Client: The target is a C1q domain-containing protein from Dreissena polymorpha, and the binder is an 80-residue minibinder.
Target sequence: MGQTSKELEILREGSVVPLIMFHARLQHSGTTFTYATNEDVKFNTVLVNEGGVYDPVTGHFTASVAGVYMFTVQYCPISGQKAYFEIVHEDKPVQRSRQGDPSYYLCVTMQVFAKISIGDNVWVRCTSSSAVYQNDVYYWNSFSGLLIRA
Starting binder sequence: MKYKKKEGEAMRLIINKEEYKRFIEFLKMTTGVESPDEYLKQGMQLSPELKPLLVLAKQLGEDKFFLTIYPLEEIEEEEQ
Every structure and binding effect discussed here is computed, not measured.
The first variant takes the starting design and makes the edit F23H, in the binder's helix 1. What happens?

Consultant: Computed binding goes down sharply, so the starting design remains the running best. F23 packs against the target's M70, F113 and I148, a greasy surface. With H23, the model settles on no reliable placement, so there are no new contacts to read. A likely reason is that histidine is more polar than phenylalanine and suits those greasy neighbors poorly.

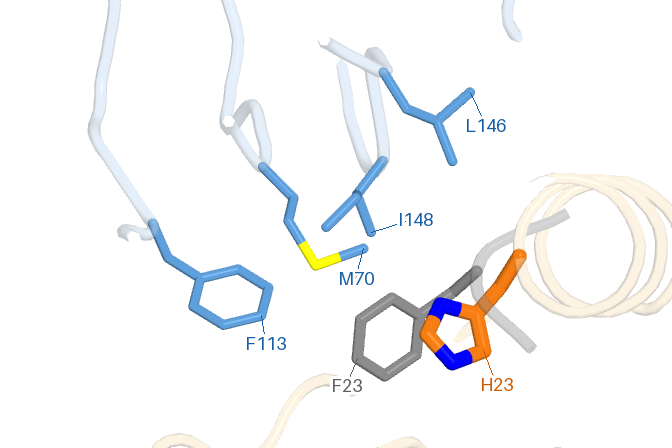
Close-up of F23H, with the old side chain in gray, the new one in orange and the target's M70, F113, L146 and I148 in blue. Dashes in these pictures mark polar contacts in a single prediction; the text counts only contacts that most of the models share.

Client: Next is F26I, also in helix 1, which swaps an aromatic side chain for a smaller greasy one. How does it fare?

Consultant: A large predicted loss, and the edit is dropped. F26 lies against six target residues: M21, M70, T72, S144, G145 and L146. I26 keeps only M21 and L146. Contacts appear elsewhere, with the binder's I15 reaching I148, L46 reaching F113, and the S47 side chain hydrogen-bonding to the backbone of Q111, but they don't rescue the variant. Isoleucine is greasy too, so the missing size and aromatic ring probably matter here.

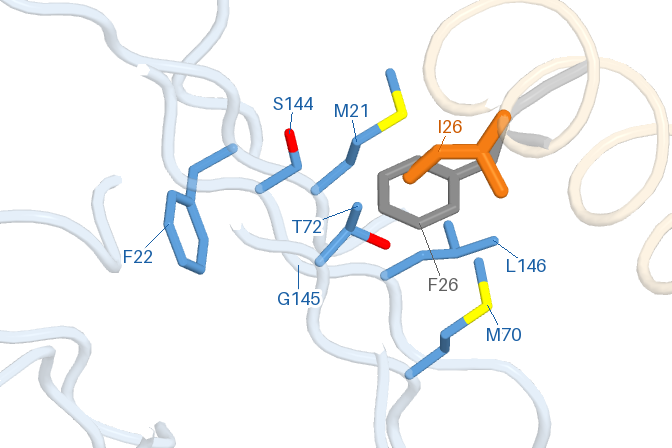
Close-up of F26I with the target's M21, F22, M70, T72, S144, G145 and L146.

Client: What does F66L do, in strand 5 of the binder?

Consultant: Computed binding goes up plainly, and L66 is carried forward in the new running best. Neither F66 nor L66 has a lasting contact with the target. Instead, the whole pose shifts: F23 adds L146, L46 adds Q111, and the S47 side chain hydrogen-bonds to the backbone of T109, while M11 lets go of V68. The edit may act indirectly through that shift, but the contacts don't show how.

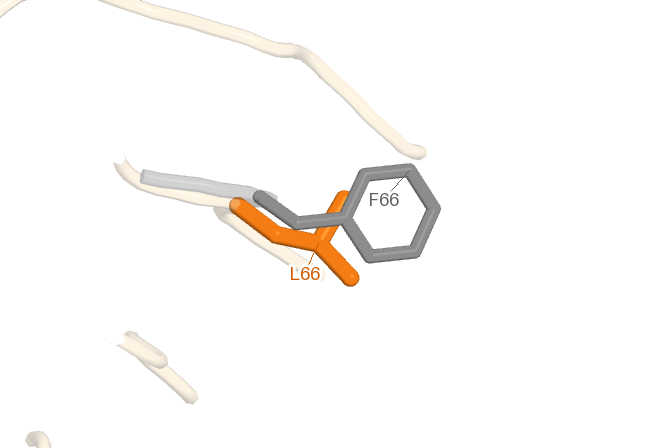
Close-up of F66L, where no target residue is close enough to be drawn.

Client: With L66 in place, consider G8D, which puts a negative charge in a binder loop. Does it matter?

Consultant: The prediction hardly moves, and G8 stays. Neither residue holds a contact with the target. Around the edit there is some trading: M11 regains V68 and the backbone of I14 hydrogen-bonds to R149, while S47 loses its bond to the T109 backbone and L50 loses M110. The new charge probably counts for little because it meets no target residue.

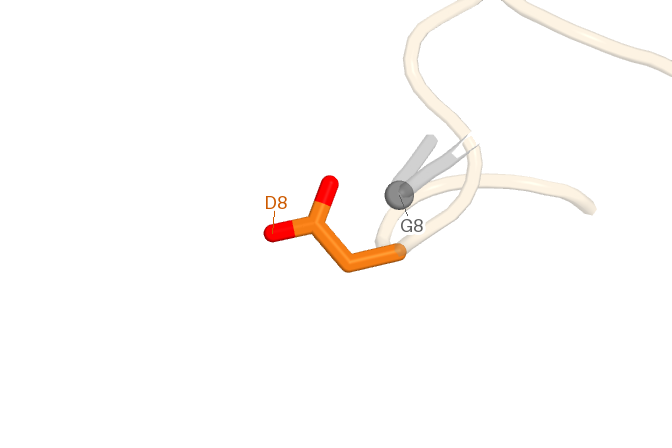
Close-up of G8D, where no target residue is close enough to be drawn.

Client: And D37E, in helix 2?

Consultant: No real change, so D37 stays. This position has no steady target contact before or after, and no contact changes elsewhere. That fits a mild swap: both side chains are negatively charged, and glutamate is only slightly longer.

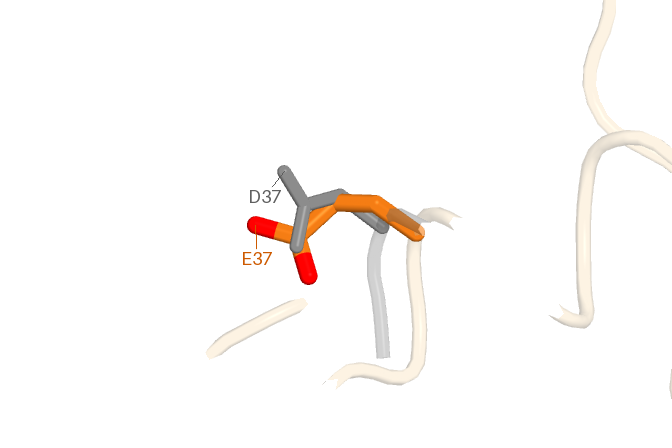
Close-up of D37E, where no target residue is close enough to be drawn.

Client: Position 26 comes up again, this time as F26Y. Tyrosine keeps the ring and adds a hydroxyl. What is the result?

Consultant: Computed binding is about level with the running best, which keeps F26. Y26 still packs on M21, M70, S144, G145 and L146. It exchanges its packing on T72 for hydrogen bonds to the T72 side chain and to the backbones of T72 and S144. Elsewhere, R22 gains V17 and L50 loses M110. Keeping the aromatic ring is probably what spares this variant the loss seen with I26, yet the added hydrogen bonds bring no predicted gain.

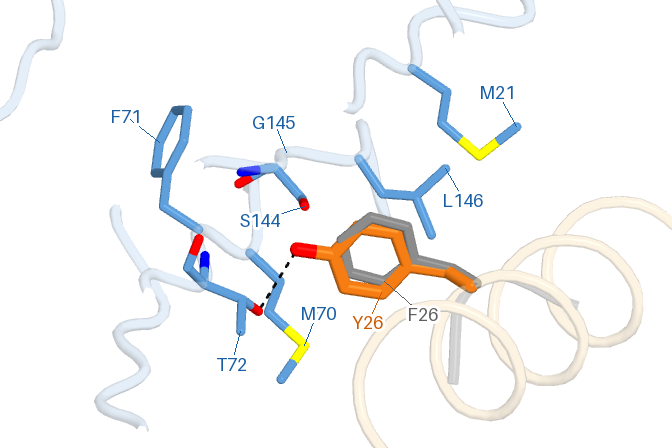
Close-up of F26Y with the target's M21, M70, F71, T72, S144, G145 and L146.

Client: How about L53M, in strand 4, one greasy side chain for another?

Consultant: Roughly even, and L53 is kept. Both side chains pack on the target's F113, which suits either of them since all three are greasy. Nearby, M11 moves from F113 to V68. S47 drops the T109 backbone, and instead its side chain bonds to Q95 and its backbone to Q111. L50 also loses S97.

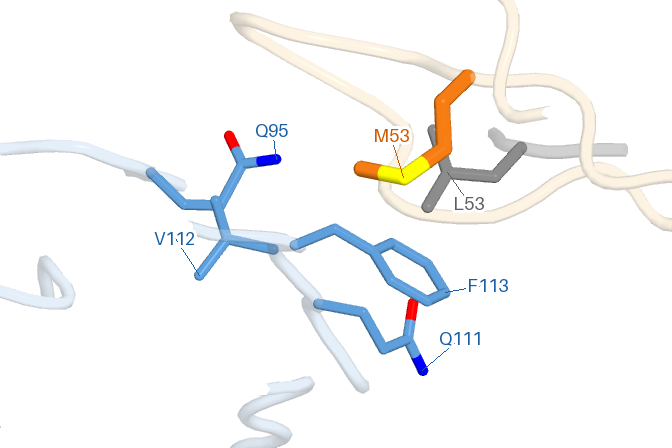
Close-up of L53M with the target's Q95, Q111, V112 and F113.

Client: L50A cuts a large greasy side chain in a loop down to a small one. Is that a cost or a benefit?

Consultant: A benefit: a plain predicted gain, and A50 joins L66 in the running best. L50 packs on S97, V108, T109 and M110, whereas A50 packs only on Q95. Meanwhile M11 regains V68, and S47 trades the T109 backbone for bonds to Q95 and Q111. Those same gains came with L53M, which didn't improve the prediction, so they can't be the whole story. Perhaps a smaller side chain simply fits this stretch better.

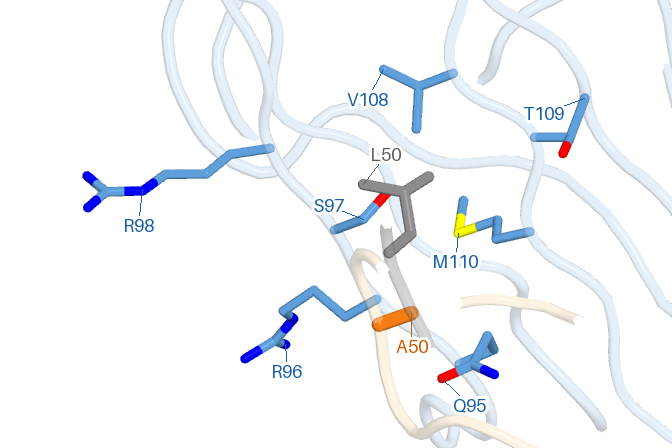
Close-up of L50A with the target's Q95, R96, S97, R98, V108, T109 and M110.

Client: Next door in the same loop is E49H, which removes a negative charge. What does the model say?

Consultant: Little difference, so E49 stays. Both side chains pack on V108, and with H49 the binder's backbone also hydrogen-bonds to the backbone of R98. In the running best, E49 has no salt bridge to a target residue, which may be why losing its charge costs so little.

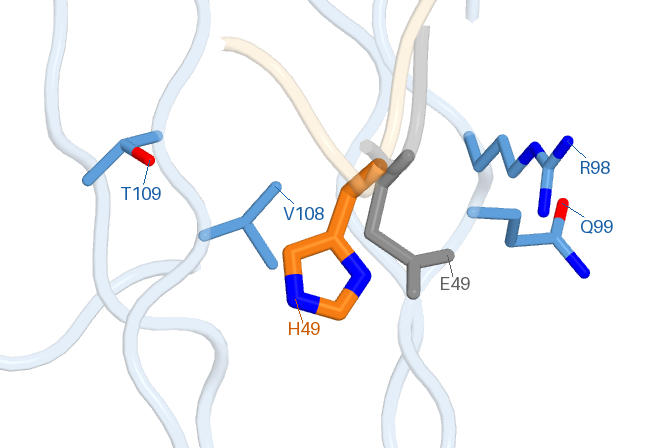
Close-up of E49H with the target's R98, Q99, V108 and T109.

Client: Back to helix 1 with F26R, a long, positively charged side chain. How does that do?

Consultant: Badly: computed binding goes down by a wide margin, and F26 stays. F26 packs on M21, M70, S144, G145 and L146, and for R26 the model finds no dependable placement. Arginine brings length but also charge, and it lacks the ring that phenylalanine and tyrosine share, so it probably can't replace them against this mostly greasy surface.

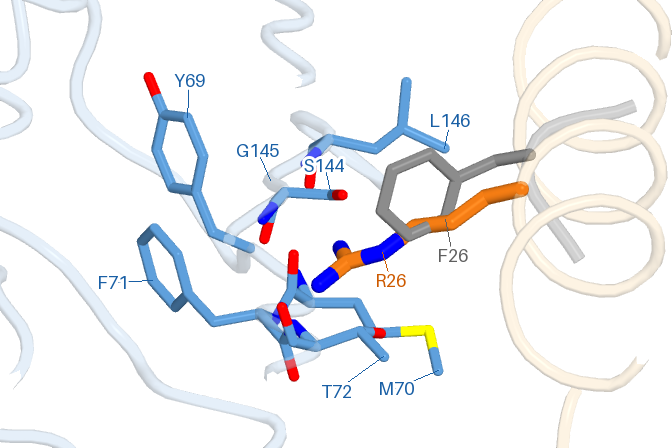
Close-up of F26R, laid onto the earlier design's pose, with the target's Y69, M70, F71, T72, S144, G145 and L146.

Client: K51N, in the loop after A50, trades a positive charge for a neutral polar group. Any effect?

Consultant: None to speak of, and K51 is kept. The backbone at this position hydrogen-bonds to Q95 either way, and the N51 side chain adds another bond to Q95. The backbones of P48 and E49 also pick up bonds to R98. Since the main contact comes from the backbone, the side chain's identity probably matters little.

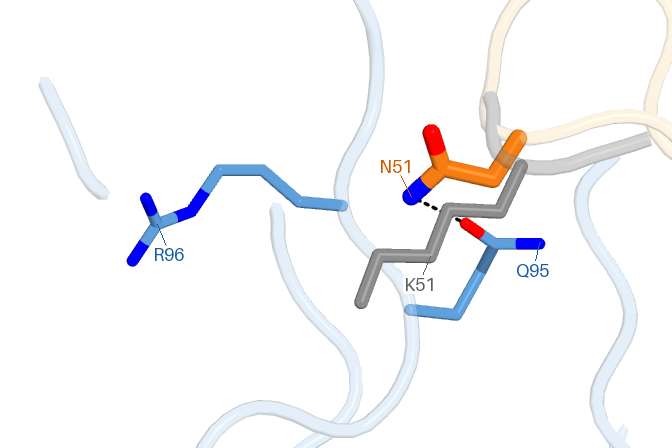
Close-up of K51N with the target's Q95 and R96.

Client: Then I69R, in strand 5, where a greasy side chain becomes a charged one.

Consultant: That brings a large predicted loss, and I69 stays. I69 packs on F113. R69 packs on F113 and V112 and hydrogen-bonds to the backbones of V94 and F113, so it makes more contacts, not fewer. But the pose shifts. L13 reaches F113, E19 forms a salt bridge with R149 and R22 reaches L146, while M11 loses V68, I15 loses R149 and E19 loses V17. A charge placed beside greasy F113 is a plausible cause, and the lesson is that a longer contact list need not mean better predicted binding.

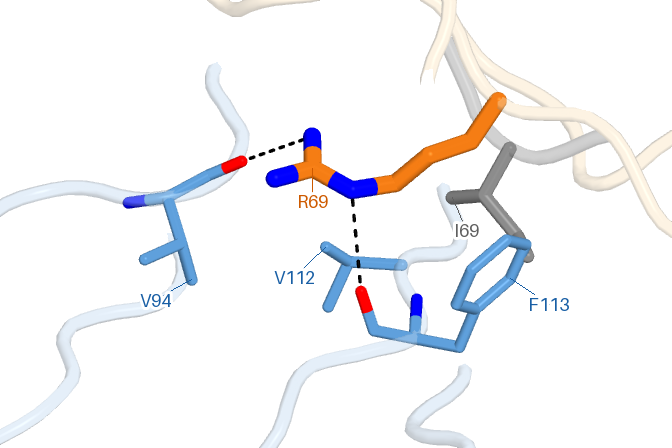
Close-up of I69R, with the old binder laid onto the new pose, and the target's V94, V112 and F113.

Client: L46H, in strand 3, also makes a greasy position more polar. Does it follow suit?

Consultant: Computed binding goes down, plainly but less drastically, and L46 remains. Both side chains pack on Q111, and the one recorded change is that S47 loses its hydrogen bond to Q95. That loss may contribute, though the contacts explain this result only thinly.

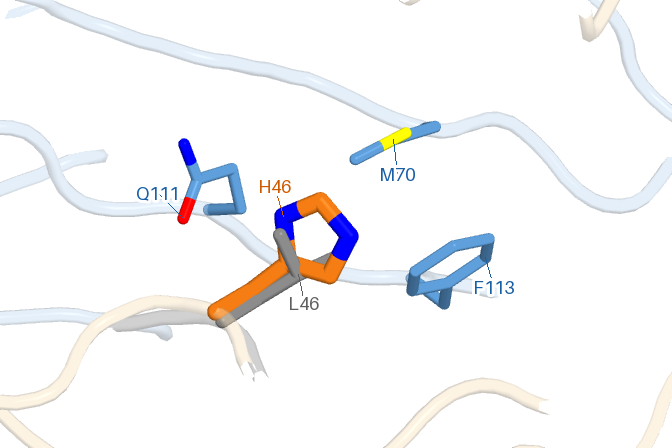
Close-up of L46H with the target's M70, Q111 and F113.

Client: What of V55A, in strand 4, which trims a greasy side chain?

Consultant: The variant matches the running best, and V55 is kept. V55 packs on F113 and A55 is too small to hold that contact. L46 now packs on F113, which may make up for it.

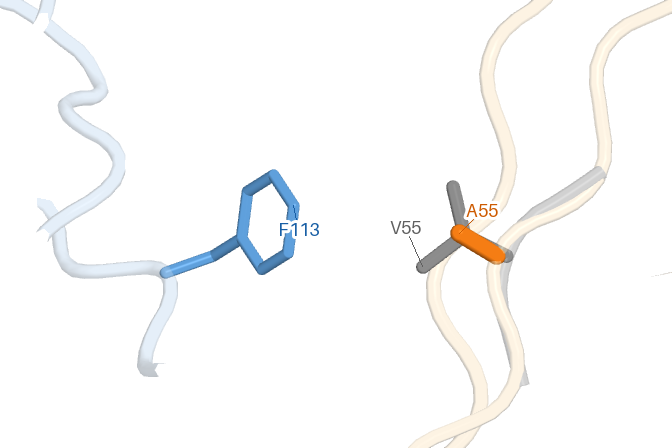
Close-up of V55A with the target's F113.

Client: M29N, toward the end of helix 1, swaps a greasy side chain for a polar one. How does it compare?

Consultant: Again about even, so M29 stays. M29 packs on H23 of the target, and N29 loses that contact, while L46 gains F113. The contact with H23 seems to carry little predicted weight.

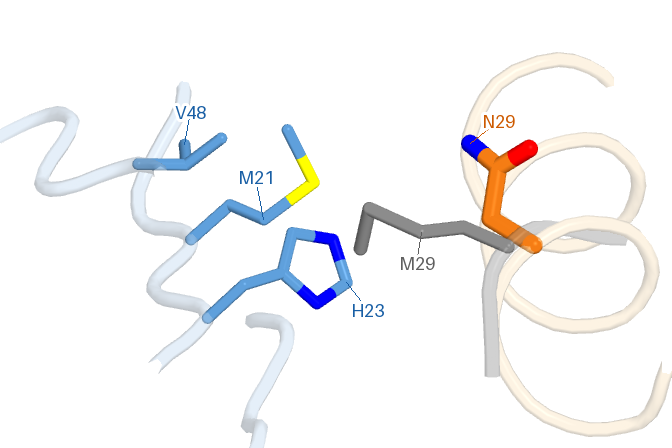
Close-up of M29N with the target's M21, H23 and V48.

Client: Position 23 returns with F23N, smaller and polar. What now?

Consultant: Another large predicted loss, and F23 stays. In the running best, F23 packs on M70, F113, L146 and I148. With N23 the pose shifts, and the side chain makes only slight contact with S64 and V65, a different part of the target. As with H23, a polar side chain probably can't take the place of phenylalanine among greasy residues.

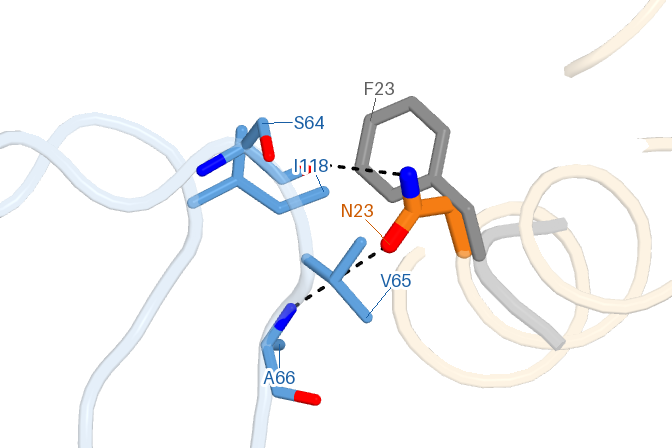
Close-up of F23N, with the old binder laid onto the new pose, and the target's S64, V65, A66 and I118.

Client: A50G removes the last of the side chain at position 50. Does smaller still help?

Consultant: It neither helps nor hurts, so A50 is kept. A50 packs on Q95, and G50 lies only lightly against Q95, R96 and S97. It seems that having little bulk here is enough, and going from alanine to glycine adds nothing.

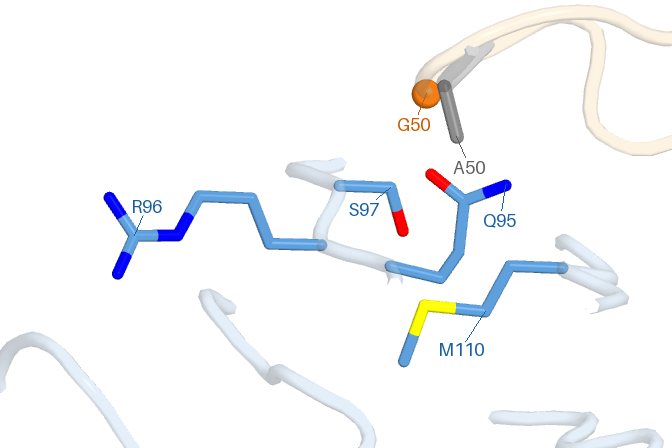
Close-up of A50G with the target's Q95, R96, S97 and M110.

Client: And I14T, in strand 2?

Consultant: No meaningful shift, and I14 stays. Either side chain only grazes R149, so there is probably little contact here to gain or lose.

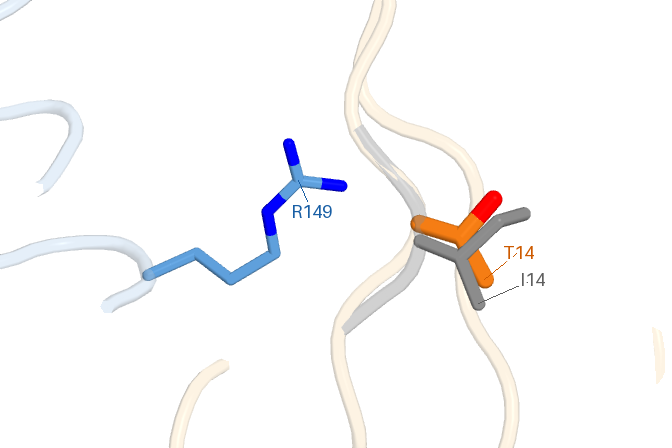
Close-up of I14T with the target's R149.

Client: That was the last variant. Which design is the overall best?

Consultant: The one carrying F66L + L50A, with a large predicted gain over the starting design and a confidently modelled interface.
Final binder sequence: MKYKKKEGEAMRLIINKEEYKRFIEFLKMTTGVESPDEYLKQGMQLSPEAKPLLVLAKQLGEDKFLLTIYPLEEIEEEEQ

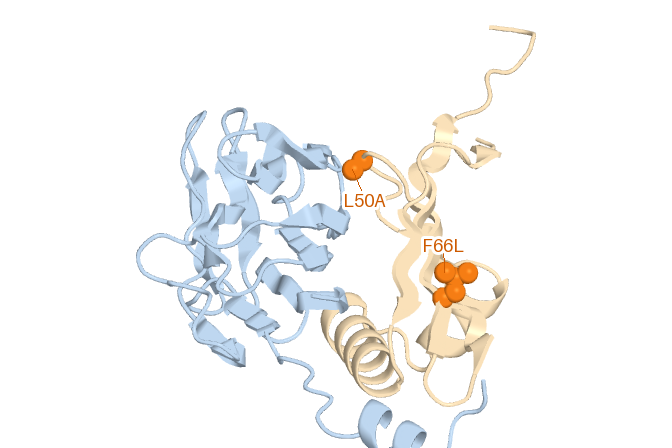
The whole final complex, with the target in pale blue, the binder in pale orange and the side chains that differ from the start as orange spheres.

Client: So what does this target want from a binder?

Consultant: Above all, the predictions favor greasy and aromatic side chains from helix 1 against the patch formed by M70, F113, L146 and I148. Position 23 wants phenylalanine, since histidine and asparagine both bring large predicted losses. Position 26 wants an aromatic ring: phenylalanine and tyrosine score alike, while isoleucine and arginine fail.

Around F113, position 69 favors a greasy side chain over arginine, and position 46 favors leucine over histidine. Positions 53 and 55 are more forgiving, accepting methionine and alanine respectively.

In the loop facing Q95, position 50 favors a small side chain, alanine or glycine, over leucine. Leucine at 66 also helps, away from the interface and for reasons the contacts leave open. Positions 8, 14, 29, 37, 49 and 51 tolerate the single swaps tried.

What to avoid is polar or charged replacements at 23, 26 and 69, and judging a design by its number of contacts. R22 and S47 hydrogen-bond to the target in the final model, but neither was varied, so their importance remains untested.